The target was a formamidopyrimidine-DNA glycosylase catalytic domain-containing protein from Bdellovibrionota, possibly just one domain of it.

Target sequence: MKTVIIVSKCSRIIKLNSTEDWFEFHFKGVCAGEALRKVRLKGRKDFNIRLGEEYLMFVSLISCAGGVFTGEILKLKALAECWDRS

Starting nanobody, numbered sequentially along the chain: QVQLQESGGGLVQPGGSLRLSCAASGSITDNYFMGWYRQAPGKQREPVAISLLYGQTRYAEPVKGRFTISRDNAQNKVYLQMNSLKPEDTAVYYCWLWDVVRERTSWGQGTQVTVSS

A model of the two together, with the target as the first chain:
């Protein structure tokens, strides 16, 4: 399983089913030899992802073709919570 | 666990500049956040400048435009260029590292920066 670490801001939420949604993020990169146009990640609703907020995400790859990276969010943390809060 | 050691602090007049350096023990990867916090007497430690992944950075509002963070993973170092220093910047500056994968924090011992005429 290929895991990618992404830090990015959520730009769109697309309803999928009772437990999951699709989330779109801005991310610059190259995938399968092409510049990325879109990053679309499936994630559980209970991750509580909000539009306009930034997240550190561990993502498994589903597909990467035609400038679209599609993956599944395995775990995440709001970026604001990644600083030392001890 | 990564150990961090700061250098470059000192006494400087208002409007002056200093460059802080932080040397890290062991290998630094792209999976570390690194940066600088500061603590003035009687205040809580606060973030100043953070280097995230893939060249992304974040700055505290009072230092934007005056401070620049950079890092050199090959040399295991992170730097803070501080320009246009003000008395309000007087603090102990701490190097900070967060291992994104292991979720572990490392702190340096601190270096004193004093801005006074």
């Amino acid at each position: 399983m290929k895991t990618v670490i992404i830090v990015s801001k959520c730009s769109r939420i697309i309803k999928l089913n009772s437990t999951e949604d699709w989330f779109e993020f801005h991310f610059k990169g190259v995938c399968a030899g092409e510049a990325l146009r879109k990053v679309r990640l499936k994630g559980r609703k209970d991750f509580n992802i909000r539009l306009g907020e930034e997240y550190l995400m561990f993502v498994s790859l589903i597909s990467c073709a035609g400038g679209v990276f599609t993956g599944e969010i395995l775990k995440l943390k709001a970026l604001a919570e990644c600083w030392d809060r001890s | 666990q990564v150990q961090l050691q700061e250098s470059g602090g000192g006494l400087v007049q208002p409007g002056g500049s200093l460059r802080l350096s932080c040397a890290a023990s062991g290998s630094i990867t792209d999976n570390y956040f690194m940066g600088w916090y500061r603590q003035a007497p009687g205040k809580q430690r606060e973030p100043v400048a953070i280097s995230l992944l893939y060249g992304q950075t974040r700055y505290a509002e009072p230092v934007k435009g005056r401070f620049t963070i950079s890092r050199d993973n090959a040399q295991n170092k992170v730097y803070l260029q501080m320009n246009s220093l003000k008395p309000e910047d007087t603090a102990v500056y701490y190097c900070w590292l967060w291992d994104v994968v292991r979720e572990r924090t490392s702190w340096g011992q601190g270096t004193q920066v004093t801005v006074s005429s």

Every structure and outcome here was computed, and none was tested at the bench.

We began with two swaps in the binder's CDR3, Trp96Ile and Trp98Phe, and the predicted interface was plausibly as stable as before. Phe98 covered target Leu56 and Cys82 as the tryptophan had. Ile96 lost touch with target Trp83, but the binder's Tyr37 moved against that residue, perhaps compensating. The starting design remained the running best.

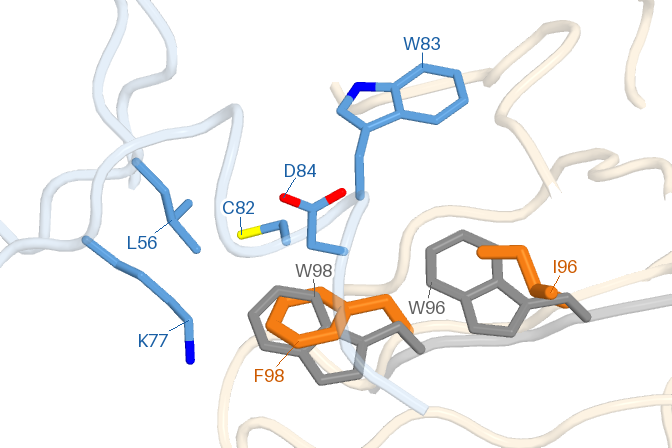
Trp96Ile and Trp98Phe near target Leu56, Cys82 and Trp83, with old side chains in gray, new ones in orange and target residues in blue. Only one of the repeated predictions is pictured each time, with dashes for its possible hydrogen bonds; the description keeps to bonds found in a majority of the models.

When we introduced Thr29Ser in CDR1 and Thr105Arg in CDR3, we saw tighter predicted binding. Neither threonine had made a steady contact, nor did Ser29, and Arg105 sat near target Lys77, a like charge. The binder's Phe33 did gain target Leu56, but the contacts hardly explained the result. Both swaps were carried forward.

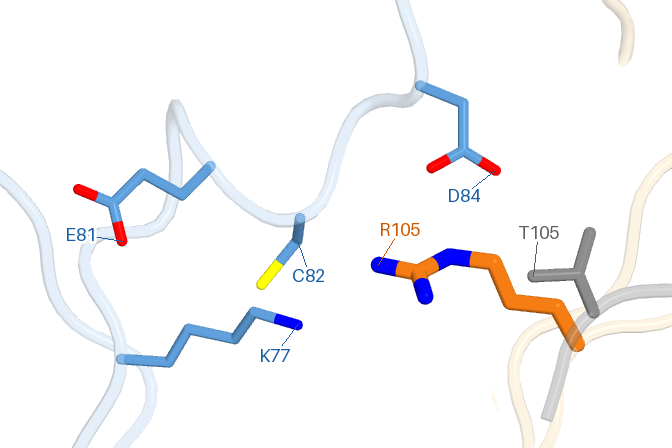
Thr105Arg beside target Lys77, Glu81, Cys82 and Asp84.

After Phe33Arg in CDR1 and Ile50Phe in CDR2, predicted binding deteriorated sharply. Phe33 had rested on target Val7, Leu56, Leu79 and Cys82, and Ile50 on target Trp83. Now the binder could not be placed reliably at all. A charge on that greasy patch was a likely culprit, though this step could not separate the two swaps, and neither was kept.

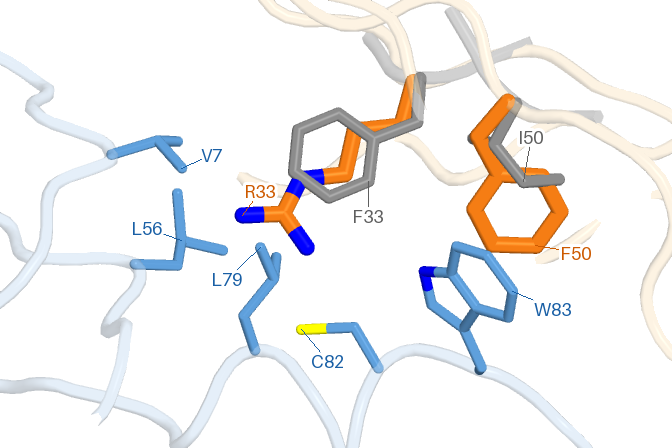
Phe33Arg and Ile50Phe laid onto the earlier pose, near target Val7, Leu56, Leu79, Cys82 and Trp83.

With only Ile50Phe included, the binder was expected to track the running best closely. The new ring lay against target Trp83 as isoleucine had, so either hydrophobic side chain seemed to serve. That pointed to Arg33 as the trouble in the previous step. We stayed with Ile50.

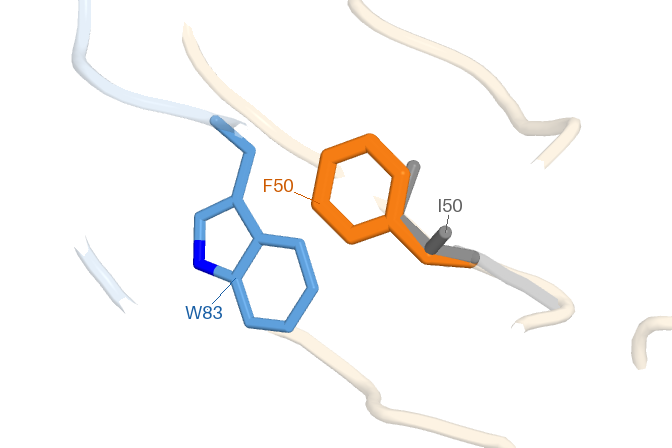
Ile50Phe next to target Trp83.

After Phe33Tyr, the modelled interface was plausibly far less stable. One added hydroxyl left the binder without a trustworthy pose. Presumably the patch formed by target Val7, Leu56, Leu79 and Cys82 offered that polar group neither room nor a partner. Phe33 stayed.

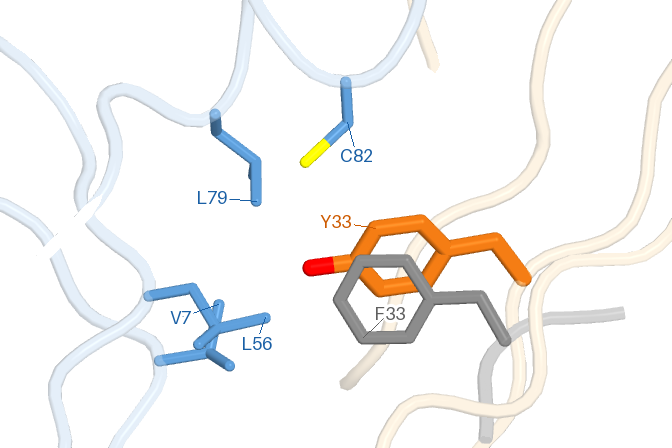
Phe33Tyr with target Val7, Leu56, Leu79 and Cys82.

Introducing Trp98Leu and Glu103Asn, both in CDR3, gave tighter predicted binding. In the running best, Trp98 had only grazed target Leu56 and Lys77, whereas the smaller leucine settled on target Cys82. Position 103 traded a salt bridge with target Lys75 for a hydrogen bond to target Lys77. The binder's Phe33 also gained target Trp83, and its Arg105 bonded to the backbone of target Cys82. The loop may have seated better, though neither swap could claim the credit alone. This became the running best.

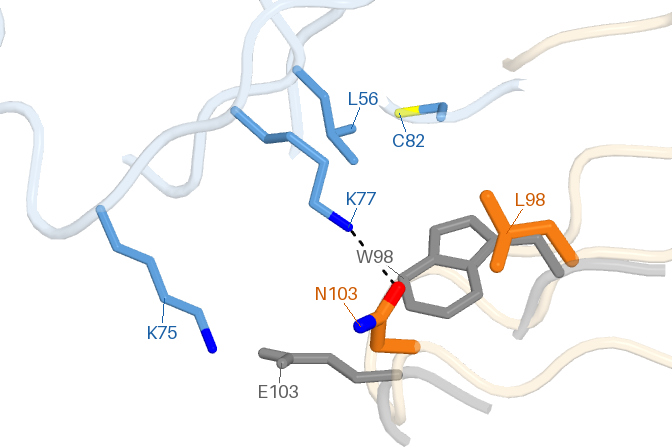
Trp98Leu and Glu103Asn among target Leu56, Lys75, Lys77 and Cys82.

Following Trp96Asn, predicted binding deteriorated. The tryptophan had leaned on target Trp83 and hydrogen-bonded to target Asp84. Asparagine did neither, and the binder's Tyr37 shifted from Asp84 to Trp83. Since isoleucine had been tolerated here alongside Trp98Phe, the position may need hydrophobic bulk more than tryptophan itself. We kept Trp96.

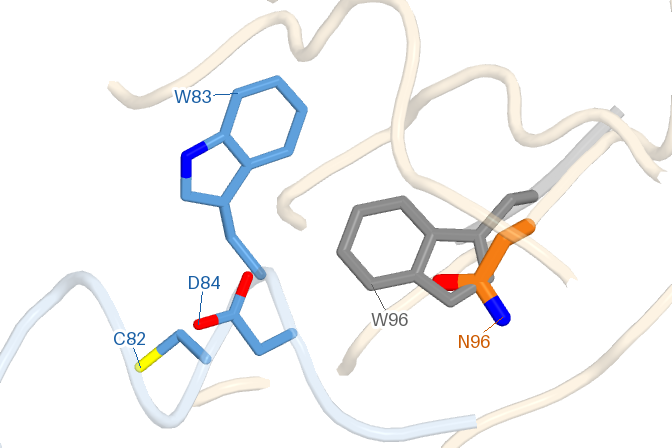
Trp96Asn near target Cys82, Trp83 and Asp84.

With Phe33Met and Leu98Trp included, the binder was predicted to underperform the running best by a wide margin. Methionine reached only target Leu56, giving up the ring's hold on Val7, Leu79, Cys82 and Trp83. Trp98 added target Leu56 and Lys77 to its Cys82 contact. Earlier designs had managed with Trp98, so suspicion fell mainly on Met33, but both swaps were dropped.

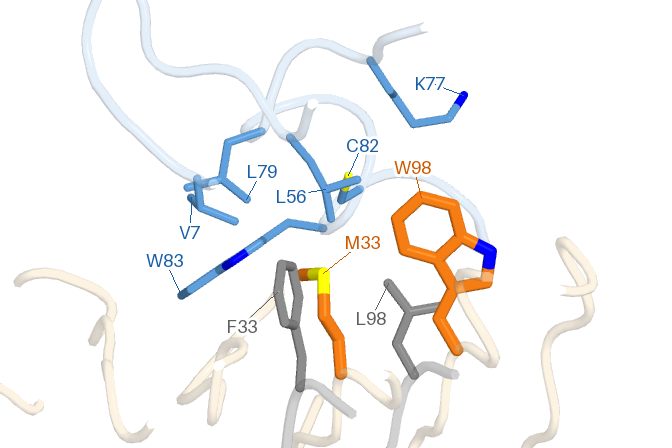
Phe33Met and Leu98Trp with target Val7, Leu56, Lys77, Leu79, Cys82 and Trp83.

After Tyr54Asp in CDR2 and Arg105Ser, the predicted interface was plausibly less stable. Tyr54 had bonded to the backbone of target Ile5 and touched target Phe27. Arg105 by now had a salt bridge with target Asp84, besides its bond to the Cys82 backbone. Neither short replacement held a steady contact, so either loss could have mattered. The running best stood.

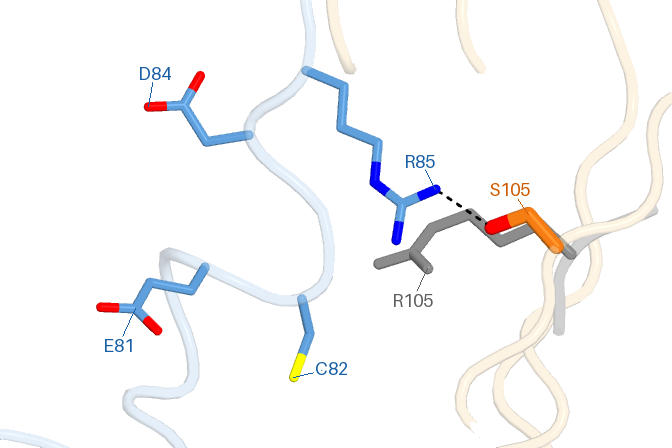
Arg105Ser near target Glu81, Cys82, Asp84 and Arg85.

When we introduced Phe33Leu, we saw much looser predicted binding. Leucine touched target Leu56 and Cys82 but missed Val7, Leu79 and Trp83, and the binder's Leu52 and Trp96 also came away from target Trp83. Hydrophobicity alone was apparently not enough, and the patch seemed to want a broad, flat, nonpolar ring. Phe33 was retained.

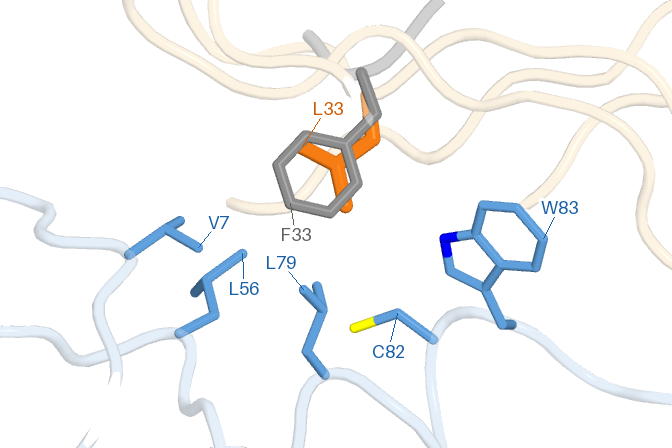
Phe33Leu against target Val7, Leu56, Leu79, Cys82 and Trp83.

After Leu53Tyr in CDR2, modelled binding deteriorated badly. Leucine had touched target Ile5 and Val7, while tyrosine kept only Ile5. Next door, the binder's Tyr54 lost its hydrogen bond to the backbone of target Ile5. The larger side chain may have nudged the loop off this strand, and we set it aside.

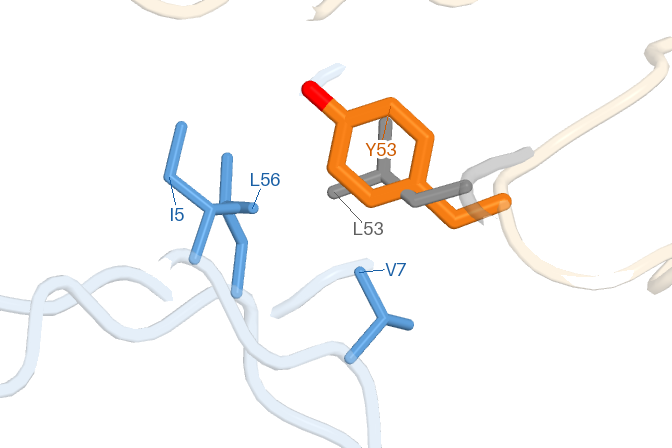
Leu53Tyr beside target Ile5, Val7 and Leu56.

With Asn103Tyr included, the binder was expected to stay level with the running best. The hydrogen bond to target Lys77 gave way to packing against that lysine, plus a bond to the backbone of target Glu81. It looked like an even trade, and Asn103 remained.

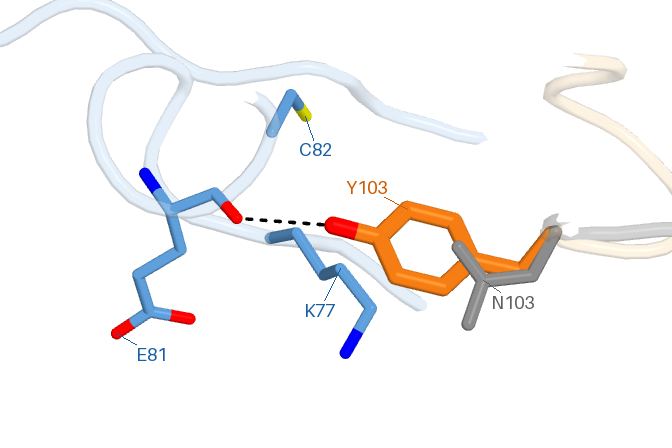
Asn103Tyr near target Lys77, Glu81 and Cys82.

After Asp30Pro in CDR1, the predicted interface was plausibly more stable. Neither residue made steady contact with the target. Elsewhere, the binder's Gln56 gained a bond to the backbone of target Val7, while its Leu53 let go of that valine. Proline restricts a backbone and may have steadied the loop, but the contacts could not establish that. This became the running best.

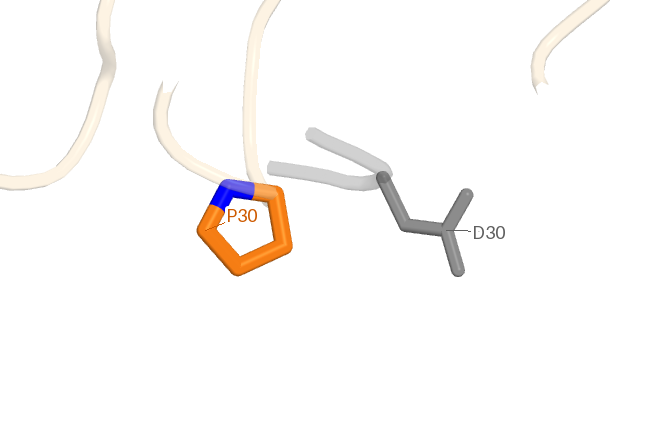
Asp30Pro, with the old binder laid onto the new pose and no target residue close enough to draw.

Introducing Leu98Gln gave far looser predicted binding. Leucine had sat against target Cys82, which glutamine only brushed, and the binder's Tyr37, Trp96 and Arg105 each lost a contact with target Asp84. A polar amide probably suited this spot poorly, given that the side chains tolerated here were all hydrophobic. We kept Leu98.

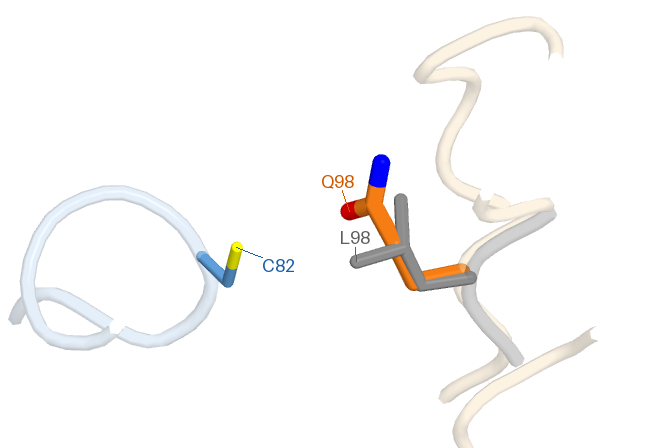
Leu98Gln next to target Cys82.

After Leu53Met and, in CDR3, Val100Phe, predicted binding deteriorated steeply. Methionine touched target Ile5 as leucine had. Phe100 kept valine's contacts with target Ile5 and Leu56, added Met57, Phe58 and Leu76, and bonded through its backbone to target Lys75. But the binder's Phe33 lost target Val7, Leu79 and Cys82. The new ring may have won its contacts by pulling the binder out of position, although Met53 could have contributed. Neither was kept.

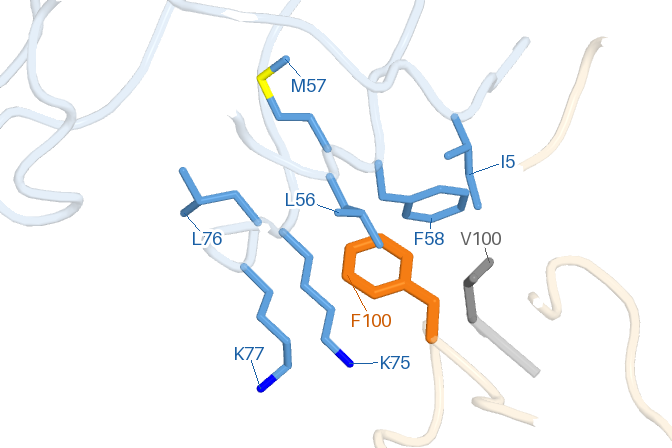
Val100Phe among target Ile5, Leu56, Met57, Phe58, Lys75 and Leu76.

With Leu52Ile in CDR2 and Arg105Asn included, the binder was predicted to fall well short of the running best. Position 52 moved from target Trp83 to Val7. Asn105 lost arginine's salt bridge with target Asp84 and its bonds to the backbones of target Glu81 and Cys82. The binder's Tyr37 and Trp96 lost their hydrogen bonds to target Asp84 too. That loosened grip was a plausible cause, but the swaps were not separated, and both were dropped.

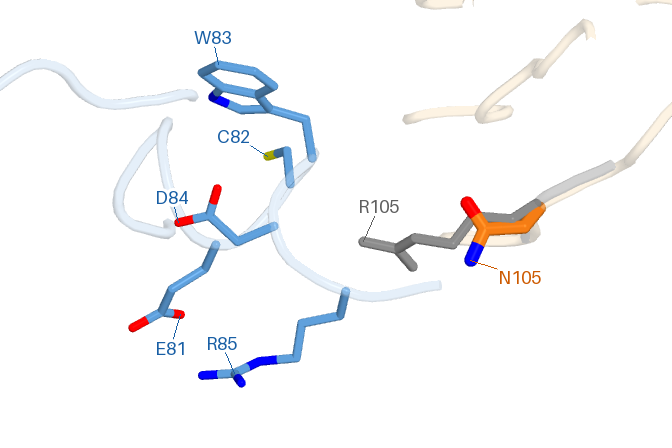
Arg105Asn near target Glu81, Cys82, Trp83, Asp84 and Arg85.

The overall best therefore carried Thr29Ser, Asp30Pro, Trp98Leu, Glu103Asn and Thr105Arg. It was predicted to bind far better than the starting design, with a confidently modelled interface.

Its sequence was: QVQLQESGGGLVQPGGSLRLSCAASGSISPNYFMGWYRQAPGKQREPVAISLLYGQTRYAEPVKGRFTISRDNAQNKVYLQMNSLKPEDTAVYYCWLLDVVRNRRSWGQGTQVTVSS

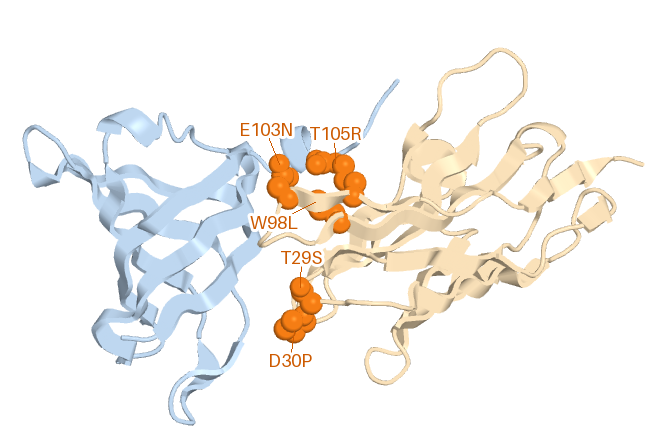
The final complex, with the target in pale blue, the binder in pale orange and the side chains that differ from the start as orange spheres.

So what did this target want from a binder? Above all, the predictions favored phenylalanine at binder position 33, spanning target Val7, Leu79, Cys82 and Trp83. Around it they favored hydrophobic side chains: binder Ile50, Leu52 and Trp96 on target Trp83, Leu98 on target Cys82, and the compact Leu53 and Val100 on target Ile5.

At the edges, the favored design made polar contacts. Binder Tyr54 and Gln56 bonded to the target's backbone at Ile5 and Val7, Arg58 paired with target Glu54, and Tyr37, Trp96 and Arg105 held target Asp84. Arginine seemed to suit position 105, though it was never changed alone. Proline was favored at 30, away from the target, while position 50 also accepted phenylalanine and 103 accepted tyrosine.

The predictions argued against every replacement tried for binder Phe33, against polar amides at 96 and 98, and against tyrosine at 53. They also gave no reward for extra contacts that came at the expense of Phe33's hold on the target.